# Nanobody variants against an AraC/XylS-type helix-turn-helix protein

The target is an HTH araC/xylS-type domain-containing protein from an Acidobacteriota bacterium.

Target sequence: MDHRVEITIRSMTERMAEPLRMPGLADDVRLSPSRLSHLFIRETGVSPVRYLRMVRLGRAARLLDETVLSVKEVMAVVGCTDPSHFSRDFRRLHGAGPRAYRRRCRGPGRQTASAA

Starting nanobody, numbered sequentially along the chain: QVQLVESGGGVVQAGGSLRLSCAASGSISSLDIVAWYRQAPGNVRRLVAAIISFLDYINYEDSVRGRFTISRDNAENTVSLQMNSLKPEDTAIYYCNVIRPVPRPGEPLQSWGQGTQVTVSS

Folding the sequences together gives this model.
Amino acid sequence: MDHRVEITIRSMTERMAEPLRMPGLADDVRLSPSRLSHLFIRETGVSPVRYLRMVRLGRAARLLDETVLSVKEVMAVVGCTDPSHFSRDFRRLHGAGPRAYRRRCRGPGRQTASAA
Amino acid sequence: QVQLVESGGGVVQAGGSLRLSCAASGSISSLDIVAWYRQAPGNVRRLVAAIISFLDYINYEDSVRGRFTISRDNAENTVSLQMNSLKPEDTAIYYCNVIRPVPRPGEPLQSWGQGTQVTVSS
């Protein structure tokens, strides 16, 4: 993997709570936004913006499953600031809103997970 | 650790078809990026197609769009690449790849298969 893509991914994972924007991400690796986007797609198969969204929403799903943090607290940890956008994006990616997702993860599946 | 095993490569005439398959031996999340890459002799490894199951997202390299189809079978833990209307310039080693946007502790960001050769003769 190209080292500039690795740096960009590290920034996303270590600083996901911050307002990471394409110009800033591209500047960190001395590329234009377009050049970073093309390089990132070649190396990962998806755009930087889509990748960051996936990291944030995937981490949010783990926090909802593994902790007692509120949805608002989870949003703050993963860097999502708009509740309406978060809920819509979360539903699109995970098939249910954040609270319904937490219930699904802690219901029958949680009971059967204790046997494993 | 996930092991990826490609199959379905071979020699085919121009205009022909092949179907590549990638079997995974370990857990692959629905949020993981599953992809095919290819490497022609003397060239760098390049993306061919990528799929993310829960995003309903598929991305193709421009030169294969409309000719190649990536698909994933979660029940069989496999990913496939149907390659139609093959051209000599499609000759390469094809690699299965997984990228994990949110890896568990100890999981690598990226896993590669060993590759399968595709040769398209004129």

All structures and binding outcomes here are computational predictions, not measurements.

## Binder loops near target Met1, Leu93 and Arg50

With the binder's leucine 109 mutated to isoleucine, the complex is predicted to be about as stable as that of the reference, the best design so far and at this point the starting nanobody. This CDR3 leucine rests against target Met1, whereas isoleucine only grazes target Ile9 and Tyr51. The Met1 contact appears dispensable, and leucine stays.

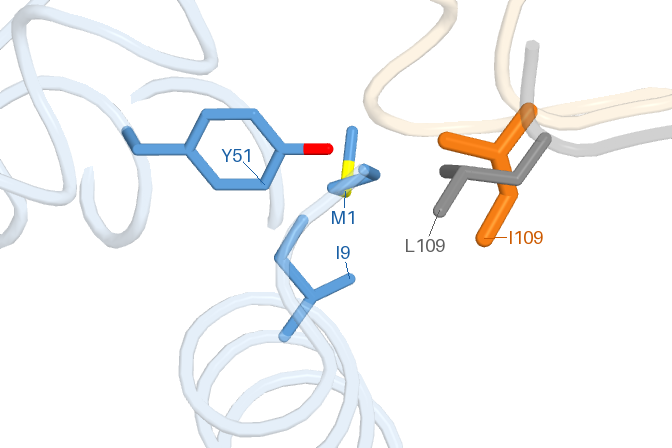
Leucine 109 to isoleucine near target Met1, Ile9 and Tyr51, with the old side chain in gray, the new one in orange and target residues in blue. Each close-up shows one of several predicted models, with close polar atoms joined by dashes; some don't hold up in repeat predictions, and the text doesn't count them.

The leucine 31 to alanine variant, in CDR1, is predicted to bind less strongly than the reference. Leucine lightly touches target Met54 and Gly58, while alanine sits against Leu93. Elsewhere, binder Leu55 loses target Arg50, and binder Val102 loses its packing and backbone hydrogen bond with target Arg62. The larger side chain may help seat the neighboring loops, and it is kept.

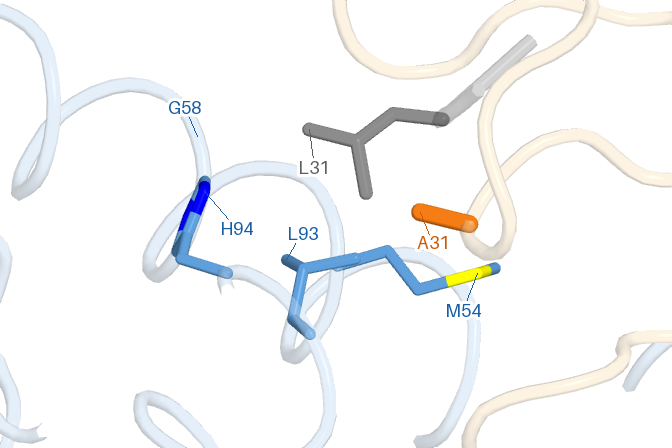
Leucine 31 to alanine, with target Met54, Gly58, Leu93 and His94.

With tyrosine 57 changed to arginine in CDR2, predicted binding is far worse. The tyrosine lies against target Val46 and Arg50, but the variant cannot be placed reliably on the target. Replacing an aromatic ring with a positive charge beside Arg50 plausibly costs packing and adds repulsion. The mutation is dropped.

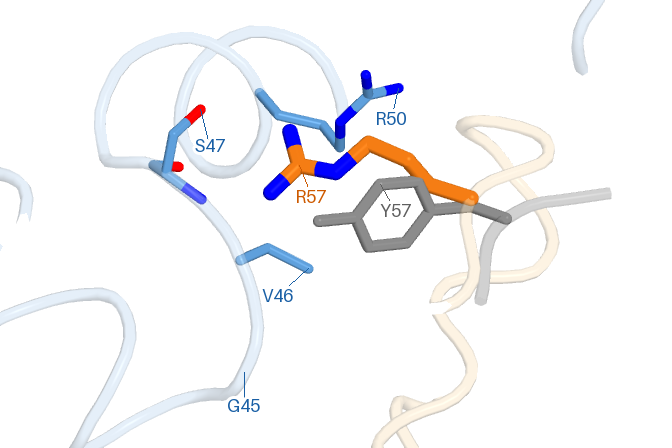
Tyrosine 57 to arginine, overlaid on the reference pose, with target Gly45, Val46, Ser47 and Arg50.

In the model, leucine 55 to valine greatly weakens the interface. This CDR2 leucine packs against target Arg50 and Met54, whereas valine only brushes Arg50 and Arg92. Binder Val102 also loses its packing with target Arg62. Valine is probably too short to cover the hydrophobic Met54, so leucine remains.

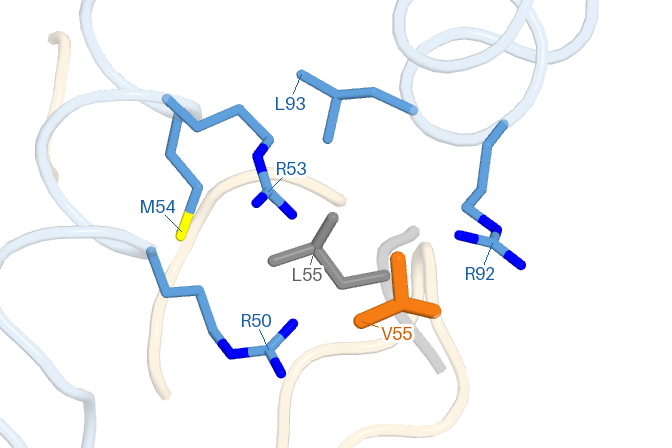
Leucine 55 to valine, with target Arg50, Arg53, Met54, Arg92 and Leu93.

For leucine 109 to proline, the prediction is essentially unchanged binding. Proline gives up target Met1 and finds no lasting partner, and binder Val102 again stops packing against target Arg62. Neither contact seems essential on this evidence. The reference keeps its leucine.

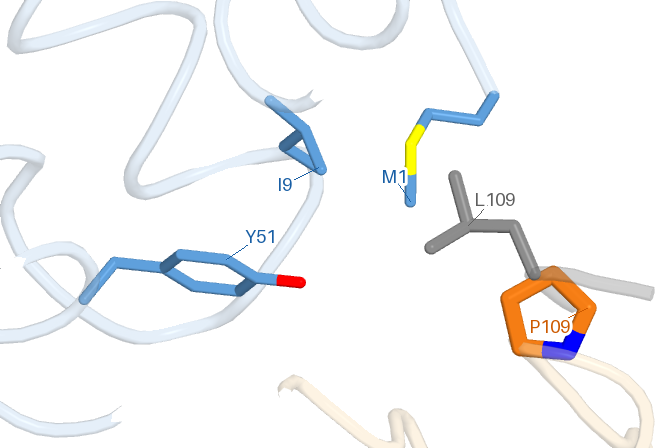
Leucine 109 to proline, with target Met1, Ile9 and Tyr51.

## CDR2 and CDR3 around target Gly45 and Arg62

The modelled interaction of the isoleucine 58 to threonine variant gains strength over the reference. Neither residue at this CDR2 position makes a persistent contact with the target, so the contacts do not explain the gain. A smaller, more polar side chain may act indirectly through the shape of CDR2. This variant becomes the reference, and Thr58 is carried forward.

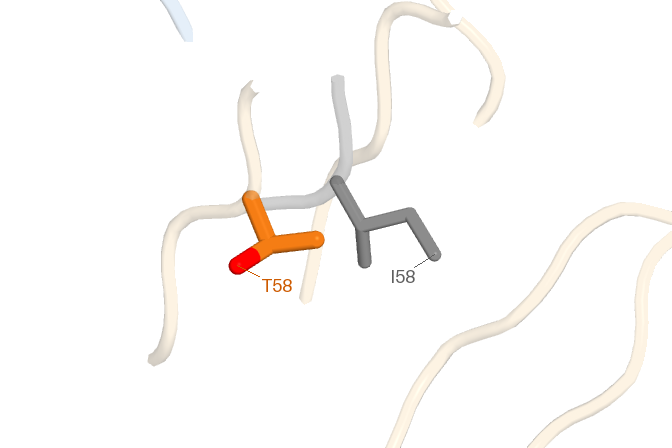
Isoleucine 58 to threonine, with no target residue close enough to be drawn.

If the binder acquires proline 103 to leucine, the complex is expected to be less stable. The backbone of this CDR3 proline forms a hydrogen bond with target Arg62. Leucine has no consistent target contact, and adjacent Val102 loses target Val55. The proline ring restricts the backbone and may hold the loop in shape for both interactions, so it is retained.

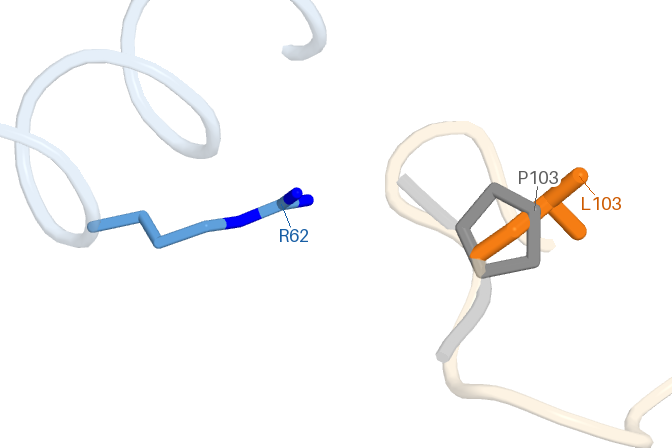
Proline 103 to leucine beside target Arg62.

The asparagine 59 to valine variant is predicted to bind far less strongly than the reference. Asparagine, in CDR2, forms a hydrogen bond with the backbone of target Gly45, which a valine side chain cannot do. No dependable binding geometry emerges for the variant, and it is set aside.

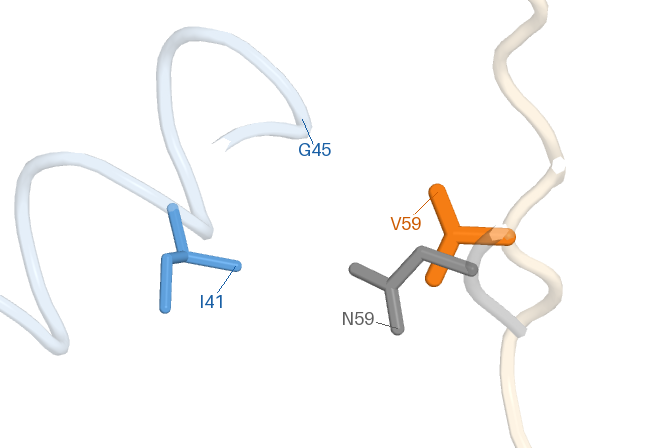
Asparagine 59 to valine, with target Ile41 and Gly45.

With asparagine 59 changed to leucine, predicted binding is also far worse. The side chain again cannot bond to target Gly45, and the placement of the binder is again uncertain. Leucine resembles asparagine in size and branching, which suggests that polarity matters here more than shape. Asn59 stays.

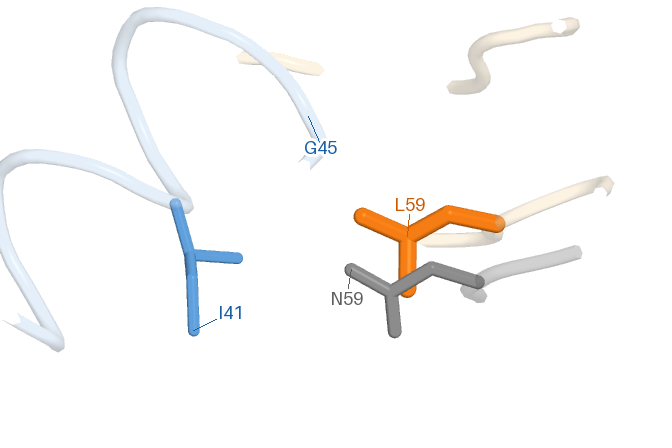
Asparagine 59 to leucine, with target Ile41 and Gly45.

According to the model, proline 103 to valine weakens the interface. The backbone hydrogen bond with target Arg62 gives way to a glancing contact, and binder Val102 loses target Val55. Leucine at this position causes the same losses, which supports a structural role for the proline. The reference is unchanged.

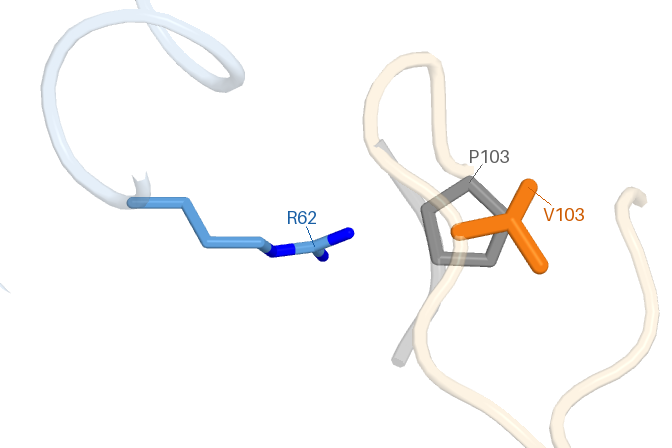
Proline 103 to valine beside target Arg62.

The predicted result of tyrosine 57 to phenylalanine is about the same binding. Phenylalanine preserves the packing against target Val46 and Arg50 but lacks the hydrogen bond that tyrosine makes to the Gly45 backbone in the current reference. Binder Phe54 also loses contact with target Asp89. The ring therefore appears to matter more than its hydroxyl. With no gain, tyrosine is kept.

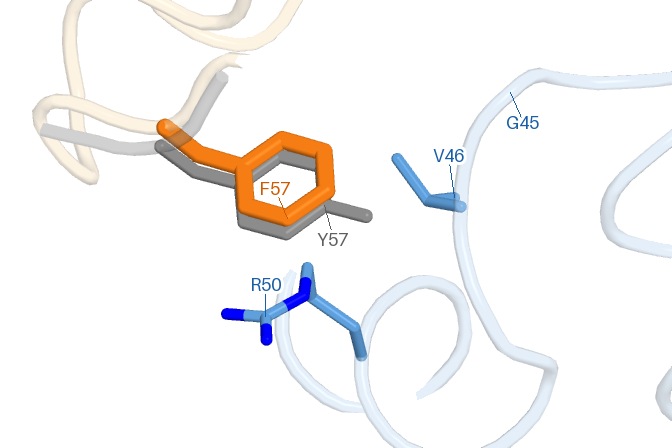
Tyrosine 57 to phenylalanine, with target Gly45, Val46 and Arg50.

## CDR1 and CDR3 beside target Leu93 and Glu43

The computed interaction of the serine 30 to tryptophan variant loses strength against the reference. This CDR1 serine just reaches target Leu93, whereas tryptophan lies against both Arg92 and Leu93. The added contact does not account for the result, although so bulky a ring may be awkward to accommodate. Serine remains.

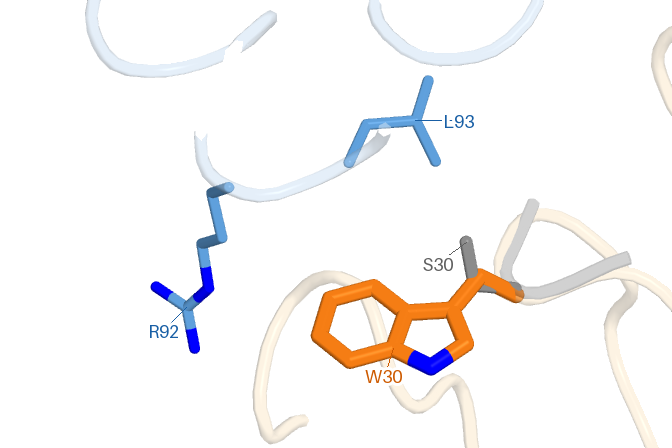
Serine 30 to tryptophan, with target Arg92 and Leu93.

Should the binder acquire glutamine 110 to arginine, the complex is predicted to be less stable. This CDR3 glutamine makes only faint contact with target Met1 and Glu43. Arginine forms a hydrogen bond with the Glu43 backbone, but no salt bridge with its side chain. The new bond may not repay the cost of confining a long, charged residue, and the mutation is not adopted.

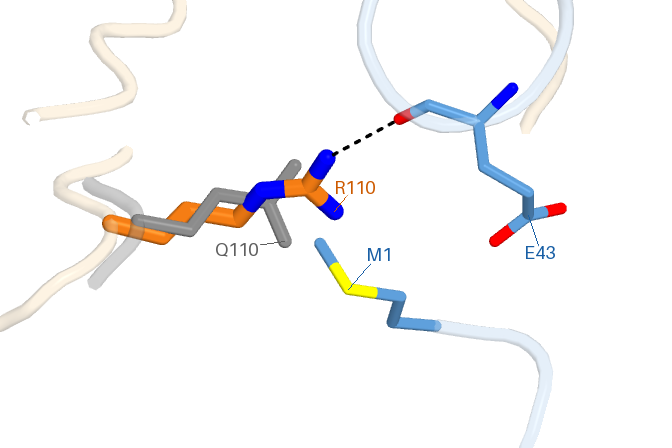
Glutamine 110 to arginine, with target Met1 and Glu43.

The glutamine 110 to leucine variant is expected to bind far less strongly than the reference. Leucine keeps a marginal contact with target Met1 and loses Glu43, too small a change to explain the size of the effect. Together with the arginine result, this suggests a preference for a polar, uncharged residue. Gln110 stays.

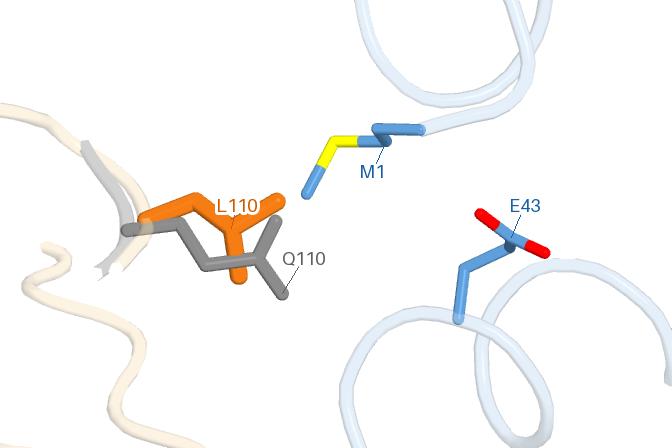
Glutamine 110 to leucine, with target Met1 and Glu43.

## CDR2 along target Val46, Met54 and Arg92

With isoleucine 52 changed to leucine in CDR2, predicted binding is far better. Both residues sit against target Val46 and Met54, but the surrounding contacts shift. Binder Phe54 gains packing against target Met54, while binder Ile33 loses target Thr44 and Met54. Leucine branches farther from the backbone than isoleucine, which may let CDR2 settle more closely onto this hydrophobic patch. The variant, carrying Leu52 and Thr58, becomes the reference.

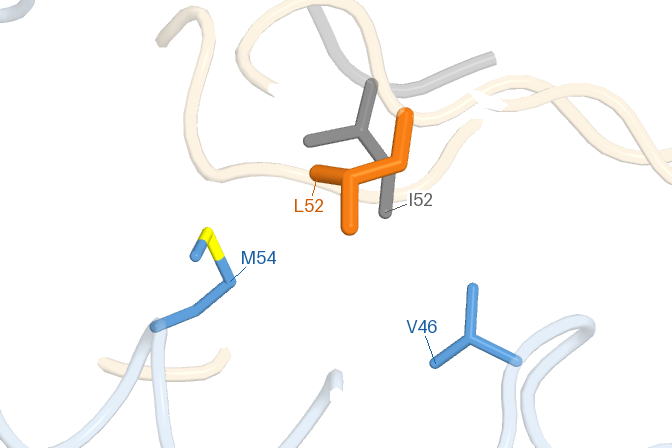
Isoleucine 52 to leucine, with target Val46 and Met54.

The model indicates that tyrosine 57 to asparagine weakens the interface. Asparagine still meets target Arg50 but no longer covers Val46. Of the replacements tested here, only phenylalanine maintains predicted binding, consistent with a need for a ring that spans both target residues. Tyrosine is retained.

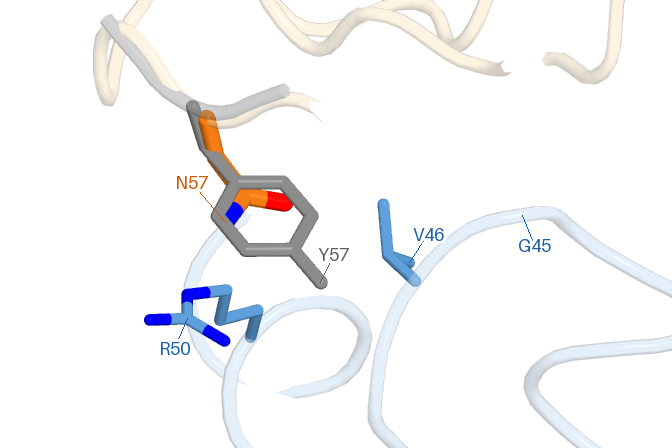
Tyrosine 57 to asparagine, with target Gly45, Val46 and Arg50.

For aspartate 56 to glutamate, computed binding is essentially unaffected. Both acidic residues form a salt bridge from CDR2 to target Arg92. The flexible arginine probably absorbs the extra length of glutamate. The reference keeps aspartate.

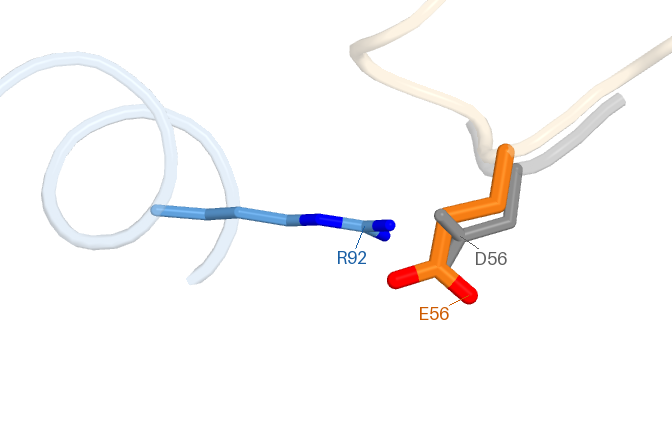
Aspartate 56 to glutamate beside target Arg92.

## The whole interface

The best design overall combines isoleucine 58 to threonine with isoleucine 52 to leucine. It is predicted to bind far better than the starting nanobody, and its interface is modelled with confidence.

Final sequence: QVQLVESGGGVVQAGGSLRLSCAASGSISSLDIVAWYRQAPGNVRRLVAAILSFLDYTNYEDSVRGRFTISRDNAENTVSLQMNSLKPEDTAIYYCNVIRPVPRPGEPLQSWGQGTQVTVSS

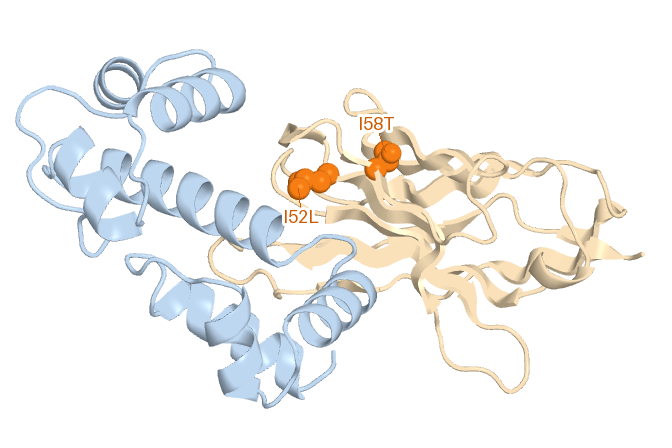
The final complex, with the target in pale blue, the binder in pale orange and the side chains that differ from the start as orange spheres.

## What the target favors in a binder

The predictions favor hydrophobic coverage of target Val46, Met54 and the nonpolar stem of Arg50, chiefly by CDR2. The preferred binder residues are leucine at 52 and 55 and an aromatic ring at 57. Binder Phe54 extends this surface from target Met54 to Leu57, Asp89, Arg92 and Leu93, and Leu31 of CDR1 also meets Met54 and Leu93. Binder Ile33, Ile99, Pro101 and Val102 cover the adjoining surface around target Tyr51 and Val55, although these positions and Phe54 are untested by mutation.

Around this core, the models favor proline at binder position 103 for the backbone bond to target Arg62, and they accept either acidic residue at 56 opposite target Arg92. Framework Tyr37, also untested, bonds to the backbone of target Arg42 and Glu43. Asparagine is preferred at binder position 59, though its bond to target Gly45 is not evident in the final model. Threonine at 58 and glutamine at 110 are favored despite little or no direct contact, while position 109 tolerates both isoleucine and proline.

The predictions argue against shortening binder Leu31 or Leu55, replacing Pro103, and putting arginine or asparagine in place of the ring at 57. They also disfavor aliphatic residues at 59 and 110. Added contact alone is a poor guide, since tryptophan at 30 and arginine at 110 each make new interactions yet lower predicted binding.